# Substitutions in an antibody Fv against an HPt domain-containing protein

The target was the HPt domain-containing protein of Paremcibacter congregatus.

Target sequence: MSKNQHTLQQREMILRAQNFLDAESVGYGEKLAALIEQLRAALDSQDLAQAIRTTDLIQGQAGTFGWSLATEVAGWLKRLLNKQKEEGIKIQVNDLFLESFDRILTEKIKTECEAAVTLLLHIEATLKHIKEQ

Starting Fv, numbered sequentially along each chain: VH: EVQLVESGGGLVQPGGSLRLSCAASGFTIRYIYIHWVRQAPGKGLEWVARIYTSSGLIRYADSVKGRFTISADTSKNTAYLQMNSLRAEDTAVYYCARRGYSSRFTGGAFDYWGQGTLVTVSS VL: DIQMTQSPSSLSASVGDRVTITCRASQDDVKVIPINLAWYQQKPGKAPKLLIYWTSHLQSGVPSRFSGSGSGTDFTLTISSLQPEDFATYYCQQNDNGISTFGQGTKVEIK

Predicted structure:
């Protein structure tokens, strides 16, 4: 009798954990949107340290929850923000990357597709103008 | 069908106040940047202020900081510029403009402008 | 604050001429590299009209004789064959994370 109750409690705990993980995966789009708004605020206030921390969070989380394009775009932004920090220069990347993240969210461009390739090519072409590092 | 219409311009004495409105139609001002740009007679374009409407991120040009206040009312689809302590050098045509956002990557470029409203500060 | 310096301040040209206008970004304390440079055309009594964004992207409805290019802090607007409707004042613009700056303008006049 007590063993059967322990088994039932264990199954209930496992089901609650699985339901929690499933719900977190479905809702990550809202969490990504909040991180992008935090990034927007940090960039607006010129808080480079906070912008790098927020970009790191996007890069580290988004792919795990099925948003691998956001991870890749965050990787580019992180490299450019670190370059600004290390070299003491200002590269005006904010509009490019904030518009890119906004498009990823609104068009739900999560992983590889034609829209994702188009976006990455746009970023690459735009960044070509930064020849004088 | 995208339109921005400025209103509220007029003649005012130095030290006076005036409130400009920028009514938008054909799009919502939610989650976008709205800018004010002015042009003194015979002079170039001078950026004045902007607001990101969803979170209220606001910036002003140094020449107007402390005297002008930008705001937005998304329920009325309208942005505002409250101008206090007006000076002769504030005499200009005032434009509102939106930063492109919809189906195109335009960066910080202003894809739609209103026709402008004239503010004259004169004794 | 960042400064956008246009050159020349004015020019005279004939229909059919190639016209080149330049714009340079500078700031005393830091090297600034714009990537979202825009160009506008303005005729007397009218609002400015967007021509070019992202340095070289042509806005919809703008004739292909207009082109933009740039590298580092230096940017160029070119009109390959000037038409009568192109006599106007041209402005460059950059955005610096909450502050937008225009060049002082270049007036293109008929010779």
């Amino acid at each position: 009798m007590s063993k059967n109750q322990h088994t039932l409690q264990q199954r209930e705990m496992i089901l609650r954990a699985q339901n929690f993980l499933d719900a977190e995966s479905v809702g990550y789009g809202e969490k990504l949107a909040a991180l992008i708004e935090q990034l927007r605020a940090a960039l607006d206030s010129q808080d480079l340290a906070q912008a790098i921390r927020t970009t790191d969070l996007i890069q580290g989380q988004a792919g795990t929850f099925g948003w691998s394009l956001a991870t890749e775009v965050a990787g580019w932004l992180k490299r450019l923000l670190n370059k600004q920090k290390e070299e003491g220069i200002k590269i005006q990347v904010n509009d490019l990357f904030l518009e890119s993240f906004d498009r990823i969210l609104t068009e739900k461009i999560k992983t590889e597709c034609e829209a994702a390739v188009t976006l990455l090519l746009h970023i690459e072409a735009t960044l070509k103008h930064i020849k004088e590092q | 069908e995208v339109q921005l219409v400025e209103s509220g311009g007029g003649l005012v004495q130095p030290g006076g106040s005036l409130r400009l409105s920028c009514a938008a139609s054909g799009f919502t001002i939610r989650y976008i940047y709205i800018h004010w740009v002015r042009q003194a007679p015979g002079k170039g374009l001078e950026w004045v202020a902007r607001i990101y409407t969803s979170s209220g991120l606001i910036r002003y040009a140094d020449s107007v900081k402390g005297r002008f206040t930008i705001s937005a009312d998304t329920s009325k689809n309208t942005a505002y510029l409250q101008m206090n302590s007006l000076r002769a050098e504030d005499t200009a045509v005032y434009y509102c403009a939106r930063r492109g956002y919809s189906s195109r990557f335009t960066g910080g470029a202003f894809d739609y402008w209103g026709q402008g409203t004239l503010v004259t500060v004169s004794s | 604050d960042i400064q956008m310096t246009q050159s020349p301040s004015s020019l005279s040209a004939s229909v059919g001429d190639r016209v080149t206008i330049t714009c340079r970004a500078s700031q005393d304390d830091v090297k600034v590299i714009p990537i979202n440079l825009a160009w506008y055309q303005q005729k007397p009594g009218k609002a400015p009209k967007l021509l070019i964004y992202w340095t070289s992207h042509l806005q919809s409805g703008v004739p292909s004789r207009f082109s933009g290019s740039g590298s580092g802090t230096d940017f160029t607007l070119t009109i390959s064959s000037l038409q009568p409707e192109d006599f106007a004042t041209y402005y460059c613009q950059q955005n610096d994370n909450g502050i937008s700056t225009f060049g002082q303008g270049t007036k293109v006049e008929i010779k």

All structures and outcomes below came from computational prediction, and none was measured.

## The rim around target Asp44 and Asp95

The first design made two substitutions in the starting Fv, which served as the template until a design surpassed it: heavy-chain Arg99Tyr and light-chain Asn97Tyr. Arg99 had formed a salt bridge with target Asp95, while Asn97 had rested against target Leu43 and Asp44 and hydrogen-bonded to the Leu43 backbone. The predicted verdict was a severely impaired binder. No reliable pose emerged. Losing the salt bridge was a plausible cost, but the two effects could not be separated.

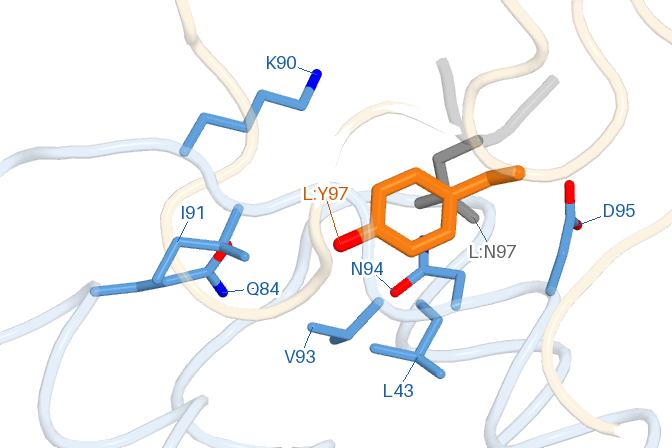
Light-chain Asn97Tyr overlaid on the template pose, with the old side chain in gray, the new one in orange, and target residues including Leu43, Asn94 and Asp95 in blue. Dashes in these pictures mark polar contacts in a single prediction; the discussion ignores those that don't recur across predictions.

Heavy-chain Leu57Asn changed a CDR-H2 leucine that lay against target Arg40 and Asp44. The variant was predicted to lose much of its affinity, and its placement was uncertain. Leucine can cover the nonpolar stems of charged side chains, a job the polar asparagine probably did poorly.

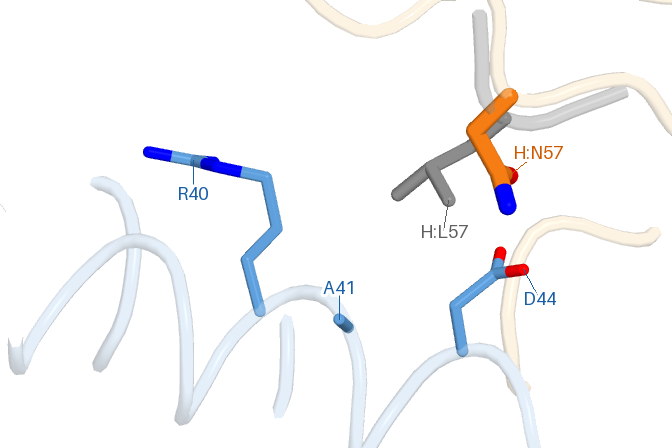
Heavy-chain Leu57Asn overlaid on the template pose beside target Arg40, Ala41 and Asp44.

Heavy-chain Leu57Thr put a shorter, branched side chain at the same contact. The computed outcome for engagement of the target was a loss, though milder than with asparagine. Its contacts could not be assigned, but threonine may have lacked leucine's reach.

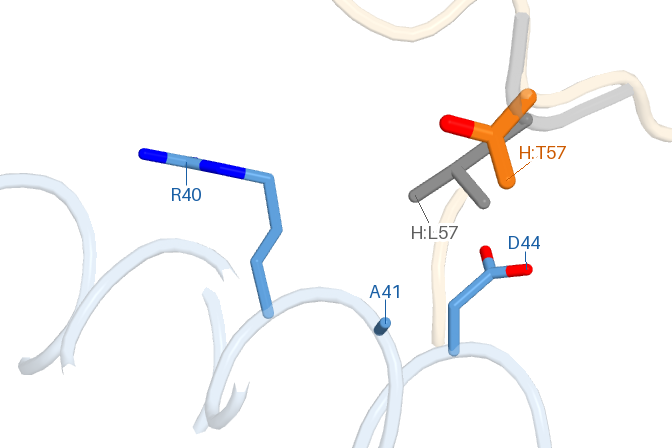
Heavy-chain Leu57Thr superimposed on the template pose near target Arg40, Ala41 and Asp44.

## The target loop around Ile91

Light-chain Ile33Lys altered a CDR-L1 residue that packed against target Ile91 and made backbone-to-backbone hydrogen bonds with target Lys90 and Gln92. The modelled complex was much less tightly bound than the template's and had no dependable geometry. A charge in this nonpolar contact may have unsettled the backbone pairing too.

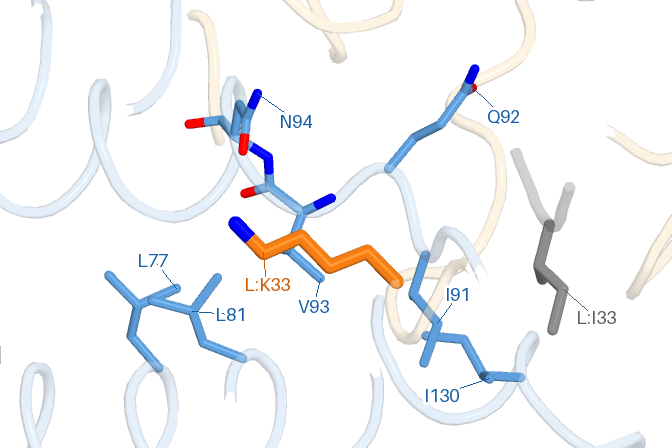
Light-chain Ile33Lys overlaid on the template pose among target residues including Ile91, Gln92, Val93 and Ile130.

## CDR-H2 and the CDR3 loops

The next design combined heavy-chain Ser55Leu with light-chain Asn95Phe. Ser55 had only grazed target Glu37, and Asn95 had lightly brushed target Gln92 and Asp95. In the calculations, this variant bound far less favorably than the template. Without a trustworthy pose, the contacts gave no explanation, although either bulky hydrophobic group might have suited its polar surroundings poorly.

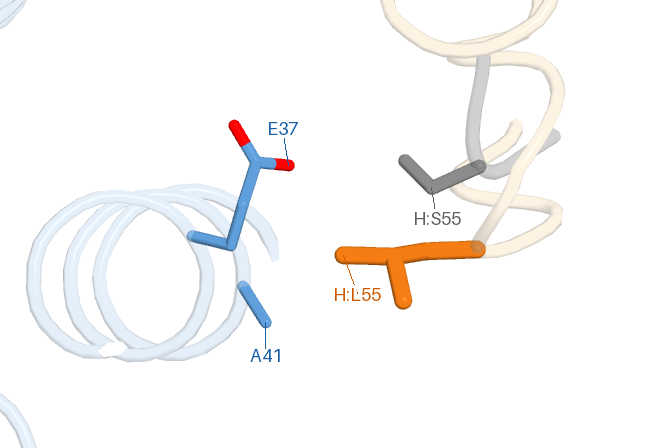
Heavy-chain Ser55Leu with target Glu37 and Ala41.

Heavy-chain Arg50Lys was paired with heavy-chain Gly108Tyr. Arg50 had made a salt bridge with target Asp44, and Gly108 had sat at the fringe of target Asp95 and Glu99. The predicted verdict was an impaired binder, with its pose unresolved. Lysine kept the charge but might have missed arginine's geometry, or tyrosine might have crowded the space beside glycine.

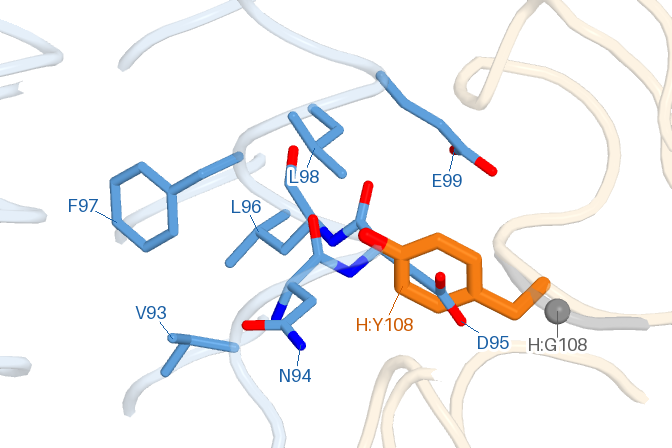
Heavy-chain Gly108Tyr overlaid on the template pose along target Val93 through Glu99.

Heavy-chain Leu57Phe placed an aromatic ring where leucine met target Arg40 and Asp44. The variant lost a great deal of predicted affinity and could not be positioned reliably. Together with the asparagine and threonine results, this suggested that the site depended on leucine's shape as well as its hydrophobicity.

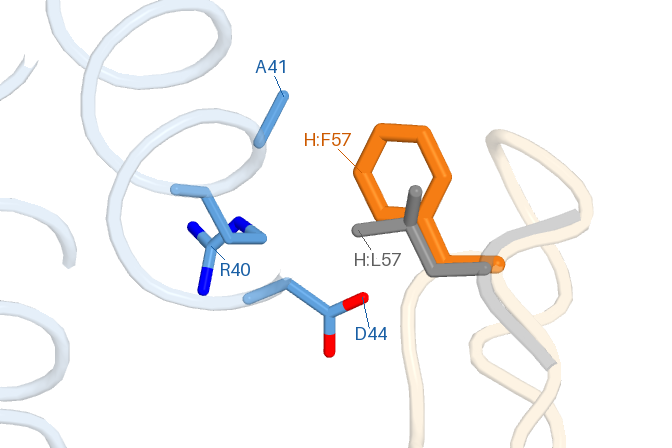
Heavy-chain Leu57Phe superimposed on the template pose beside target Arg40, Ala41 and Asp44.

Another design joined heavy-chain Tyr52Arg with light-chain Asp96Asn. Tyr52 had leaned on target Arg40, while Asp96 had formed a salt bridge with target Lys90 and touched target Gln92. The computed outcome for engagement was a large loss, and the new contacts remained unclear. Added positive charge near Arg40 and lost negative charge near Lys90 were both possible causes.

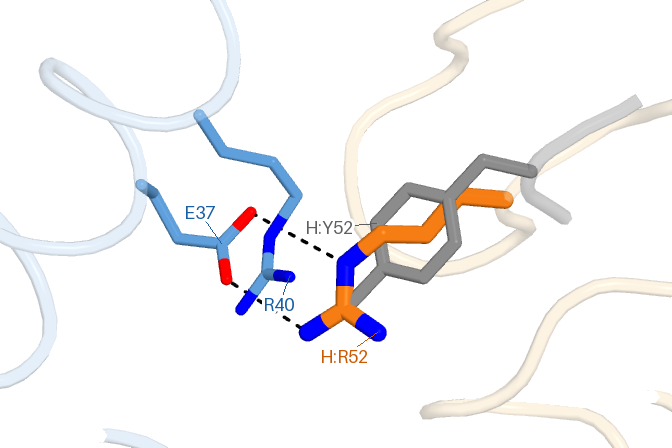
Heavy-chain Tyr52Arg with target Glu37 and Arg40.

## The light chain along target Lys90 to Asn94

Light-chain Val32Tyr, still on the starting template, enlarged a residue that contacted target Lys90 and Gln92. The complex was predicted to be more tightly bound than the template's. Tyrosine kept both contacts and added a hydrogen bond to Gln92, as did the backbone of light-chain Asn95. Hydrogen bonds from heavy-chain Ser103 to target Arg103 and from light-chain Asn36 to target Asp95 disappeared. A broad ring with a polar tip probably suited the long lysine and glutamine side chains. This design became the template.

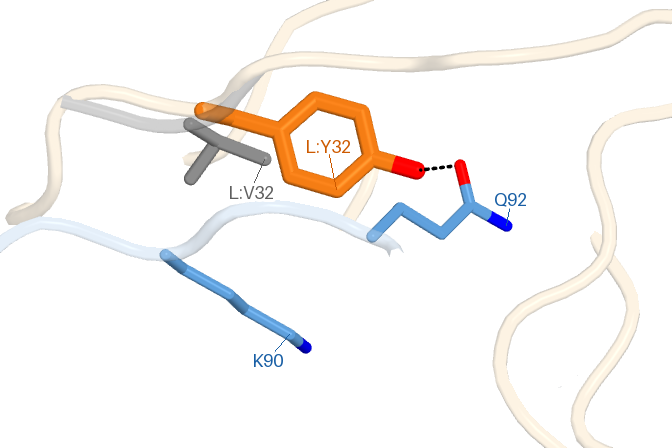
Light-chain Val32Tyr with target Lys90 and Gln92.

Light-chain Pro34Leu and Asn97Asp came together. In the current template, Pro34 only skimmed target Gln92, and Asn97 made marginal contact with target Leu43, Asp44, Asn94 and Asp95. In the modelled complex, the variant bound more favorably than the template.

Leu34 packed against target Ile91 and Ile130 and paired its backbone with that of Gln92. Asp97 hydrogen-bonded to target Asn94, although it lay near the like-charged Asp95. Among other shifts, heavy-chain Tyr33 gained a hydrogen bond to target Arg40, and light-chain Ile35 lost contact with target Ile130. Replacing proline frees a backbone NH, which may have helped, but neither substitution was tested alone. Both were carried into the new template.

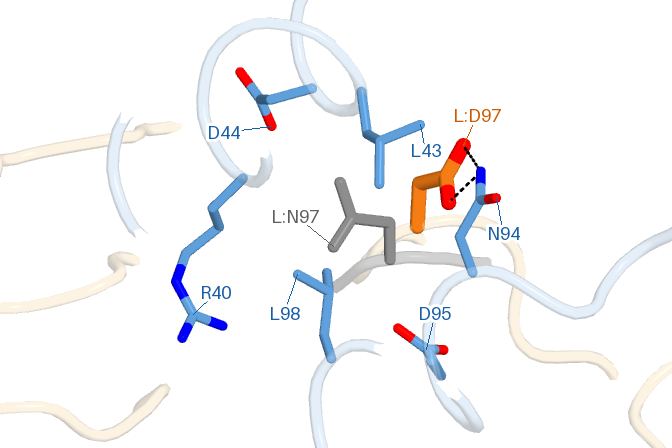
Light-chain Asn97Asp among target residues including Leu43, Asp44, Asn94 and Asp95.

## Contacts near target Arg40, His129 and Ile130

Heavy-chain Tyr33Ser shortened the CDR-H1 residue that now hydrogen-bonded to target Arg40. The predicted verdict was a greatly impaired binder. Serine made no persistent target contact, and heavy-chain Tyr52 lost its hold on target Glu37, which bonded to heavy-chain Ser55 instead. The ring had probably both carried the hydroxyl within reach and supported its neighbours.

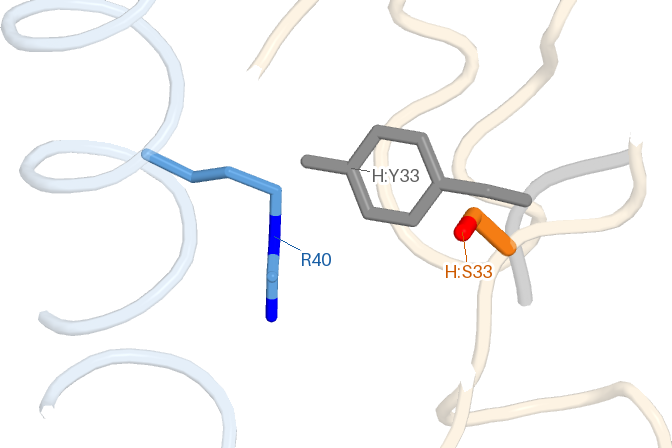
Heavy-chain Tyr33Ser with target Arg40.

Light-chain Leu34Ile moved the branch point of the side chain lying against target Ile91 and Ile130. The variant lost predicted affinity. Isoleucine touched only target Gln92, giving up both nonpolar contacts and the backbone hydrogen bond. Branching close to the main chain probably fitted poorly, so a hydrophobic residue with a free NH was apparently not enough.

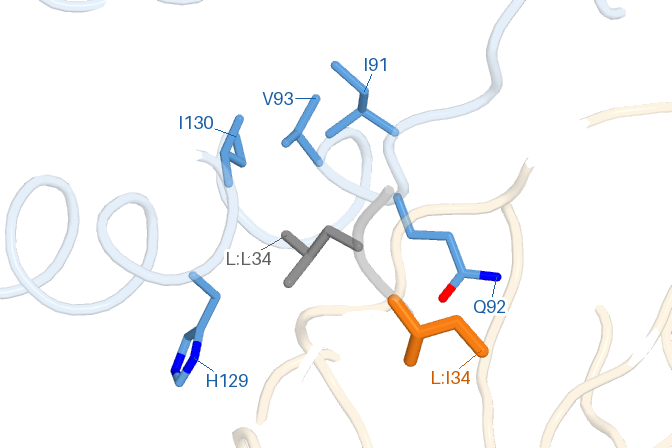
Light-chain Leu34Ile with target Ile91, Gln92, Val93, His129 and Ile130.

Light-chain Thr55Ile changed a CDR-L2 residue that had no lasting contact with the target. The computed outcome for engagement was an improvement. Isoleucine settled against target His129, and light-chain Asn36 regained its hydrogen bond to target Asp95, while heavy-chain Ser102 lost contact with target Asp102. The larger nonpolar side chain likely extended the interface over the histidine ring. This design became the template.

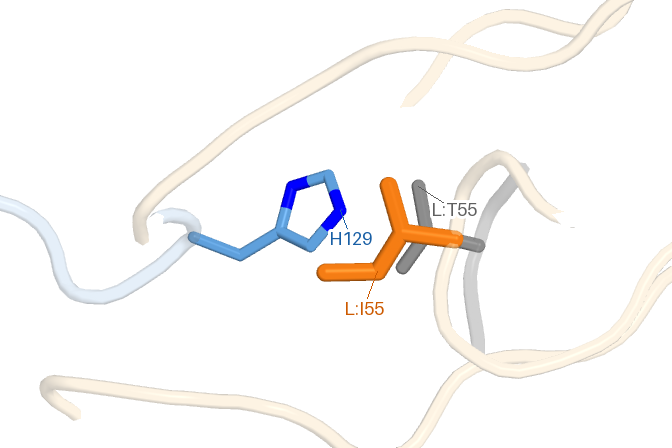
Light-chain Thr55Ile with target His129.

Heavy-chain Tyr52Arg was then made alone. In this template, Tyr52 hydrogen-bonded to target Glu37 and packed against both Glu37 and Arg40. The predicted complex was far less tightly bound than the template's. Arginine formed salt bridges with target Glu37 and Asp102 but sat close to the positive Arg40. Repulsion and loss of the ring probably outweighed the new bridges, consistent with the earlier paired design.

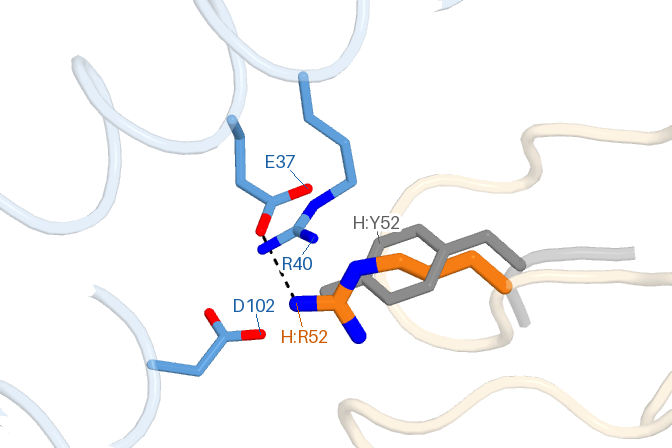
Heavy-chain Tyr52Arg with target Glu37, Arg40 and Asp102.

## The whole interface

The best design carried light-chain Val32Tyr, Pro34Leu, Thr55Ile and Asn97Asp, with the heavy chain unchanged. It was predicted to bind far better than the starting Fv, and its modelled interface was of moderate confidence.

Final sequence: VH: EVQLVESGGGLVQPGGSLRLSCAASGFTIRYIYIHWVRQAPGKGLEWVARIYTSSGLIRYADSVKGRFTISADTSKNTAYLQMNSLRAEDTAVYYCARRGYSSRFTGGAFDYWGQGTLVTVSS VL: DIQMTQSPSSLSASVGDRVTITCRASQDDVKYILINLAWYQQKPGKAPKLLIYWISHLQSGVPSRFSGSGSGTDFTLTISSLQPEDFATYYCQQNDDGISTFGQGTKVEIK

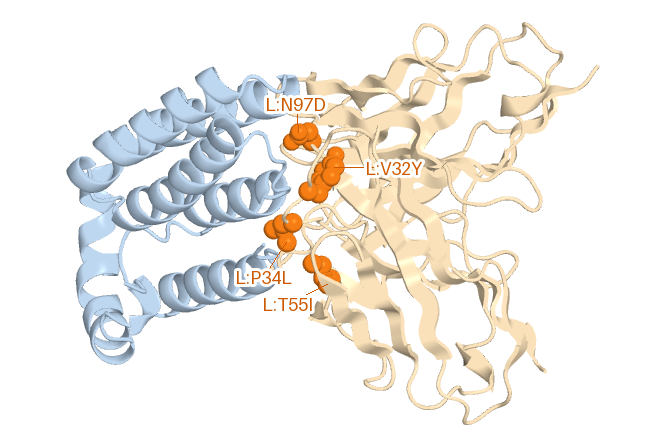
The final complex, with the target in pale blue, the binder in pale orange and the substituted side chains as orange spheres.

The predictions favored a CDR-L1 whose backbone paired with target Lys90 and Gln92, with light-chain Tyr32 lying over their side chains and light-chain Ile33 and Leu34 covering target Ile91 and Ile130. Nonpolar light-chain Ile55 suited target His129. Light-chain Asp96 and Asp97 both formed salt bridges with target Lys90 in the final model, though their separate contributions were not established.

On the heavy chain, the predictions favored Tyr33, Tyr52 and Leu57 around target Arg40. The best design also retained heavy-chain Arg50 and Arg59 opposite target Asp44, Arg99 opposite target Asp95 and Glu99, and Phe105 against target Leu119 and His122, none of them tested individually.

The changes to avoid were positive charge at heavy-chain 52 or light-chain 33, a short side chain at heavy-chain 33, isoleucine at light-chain 34, and polar or aromatic replacements for heavy-chain Leu57. Overall, the predictions favored keeping the heavy-chain contacts and extending closely fitted packing from the light chain.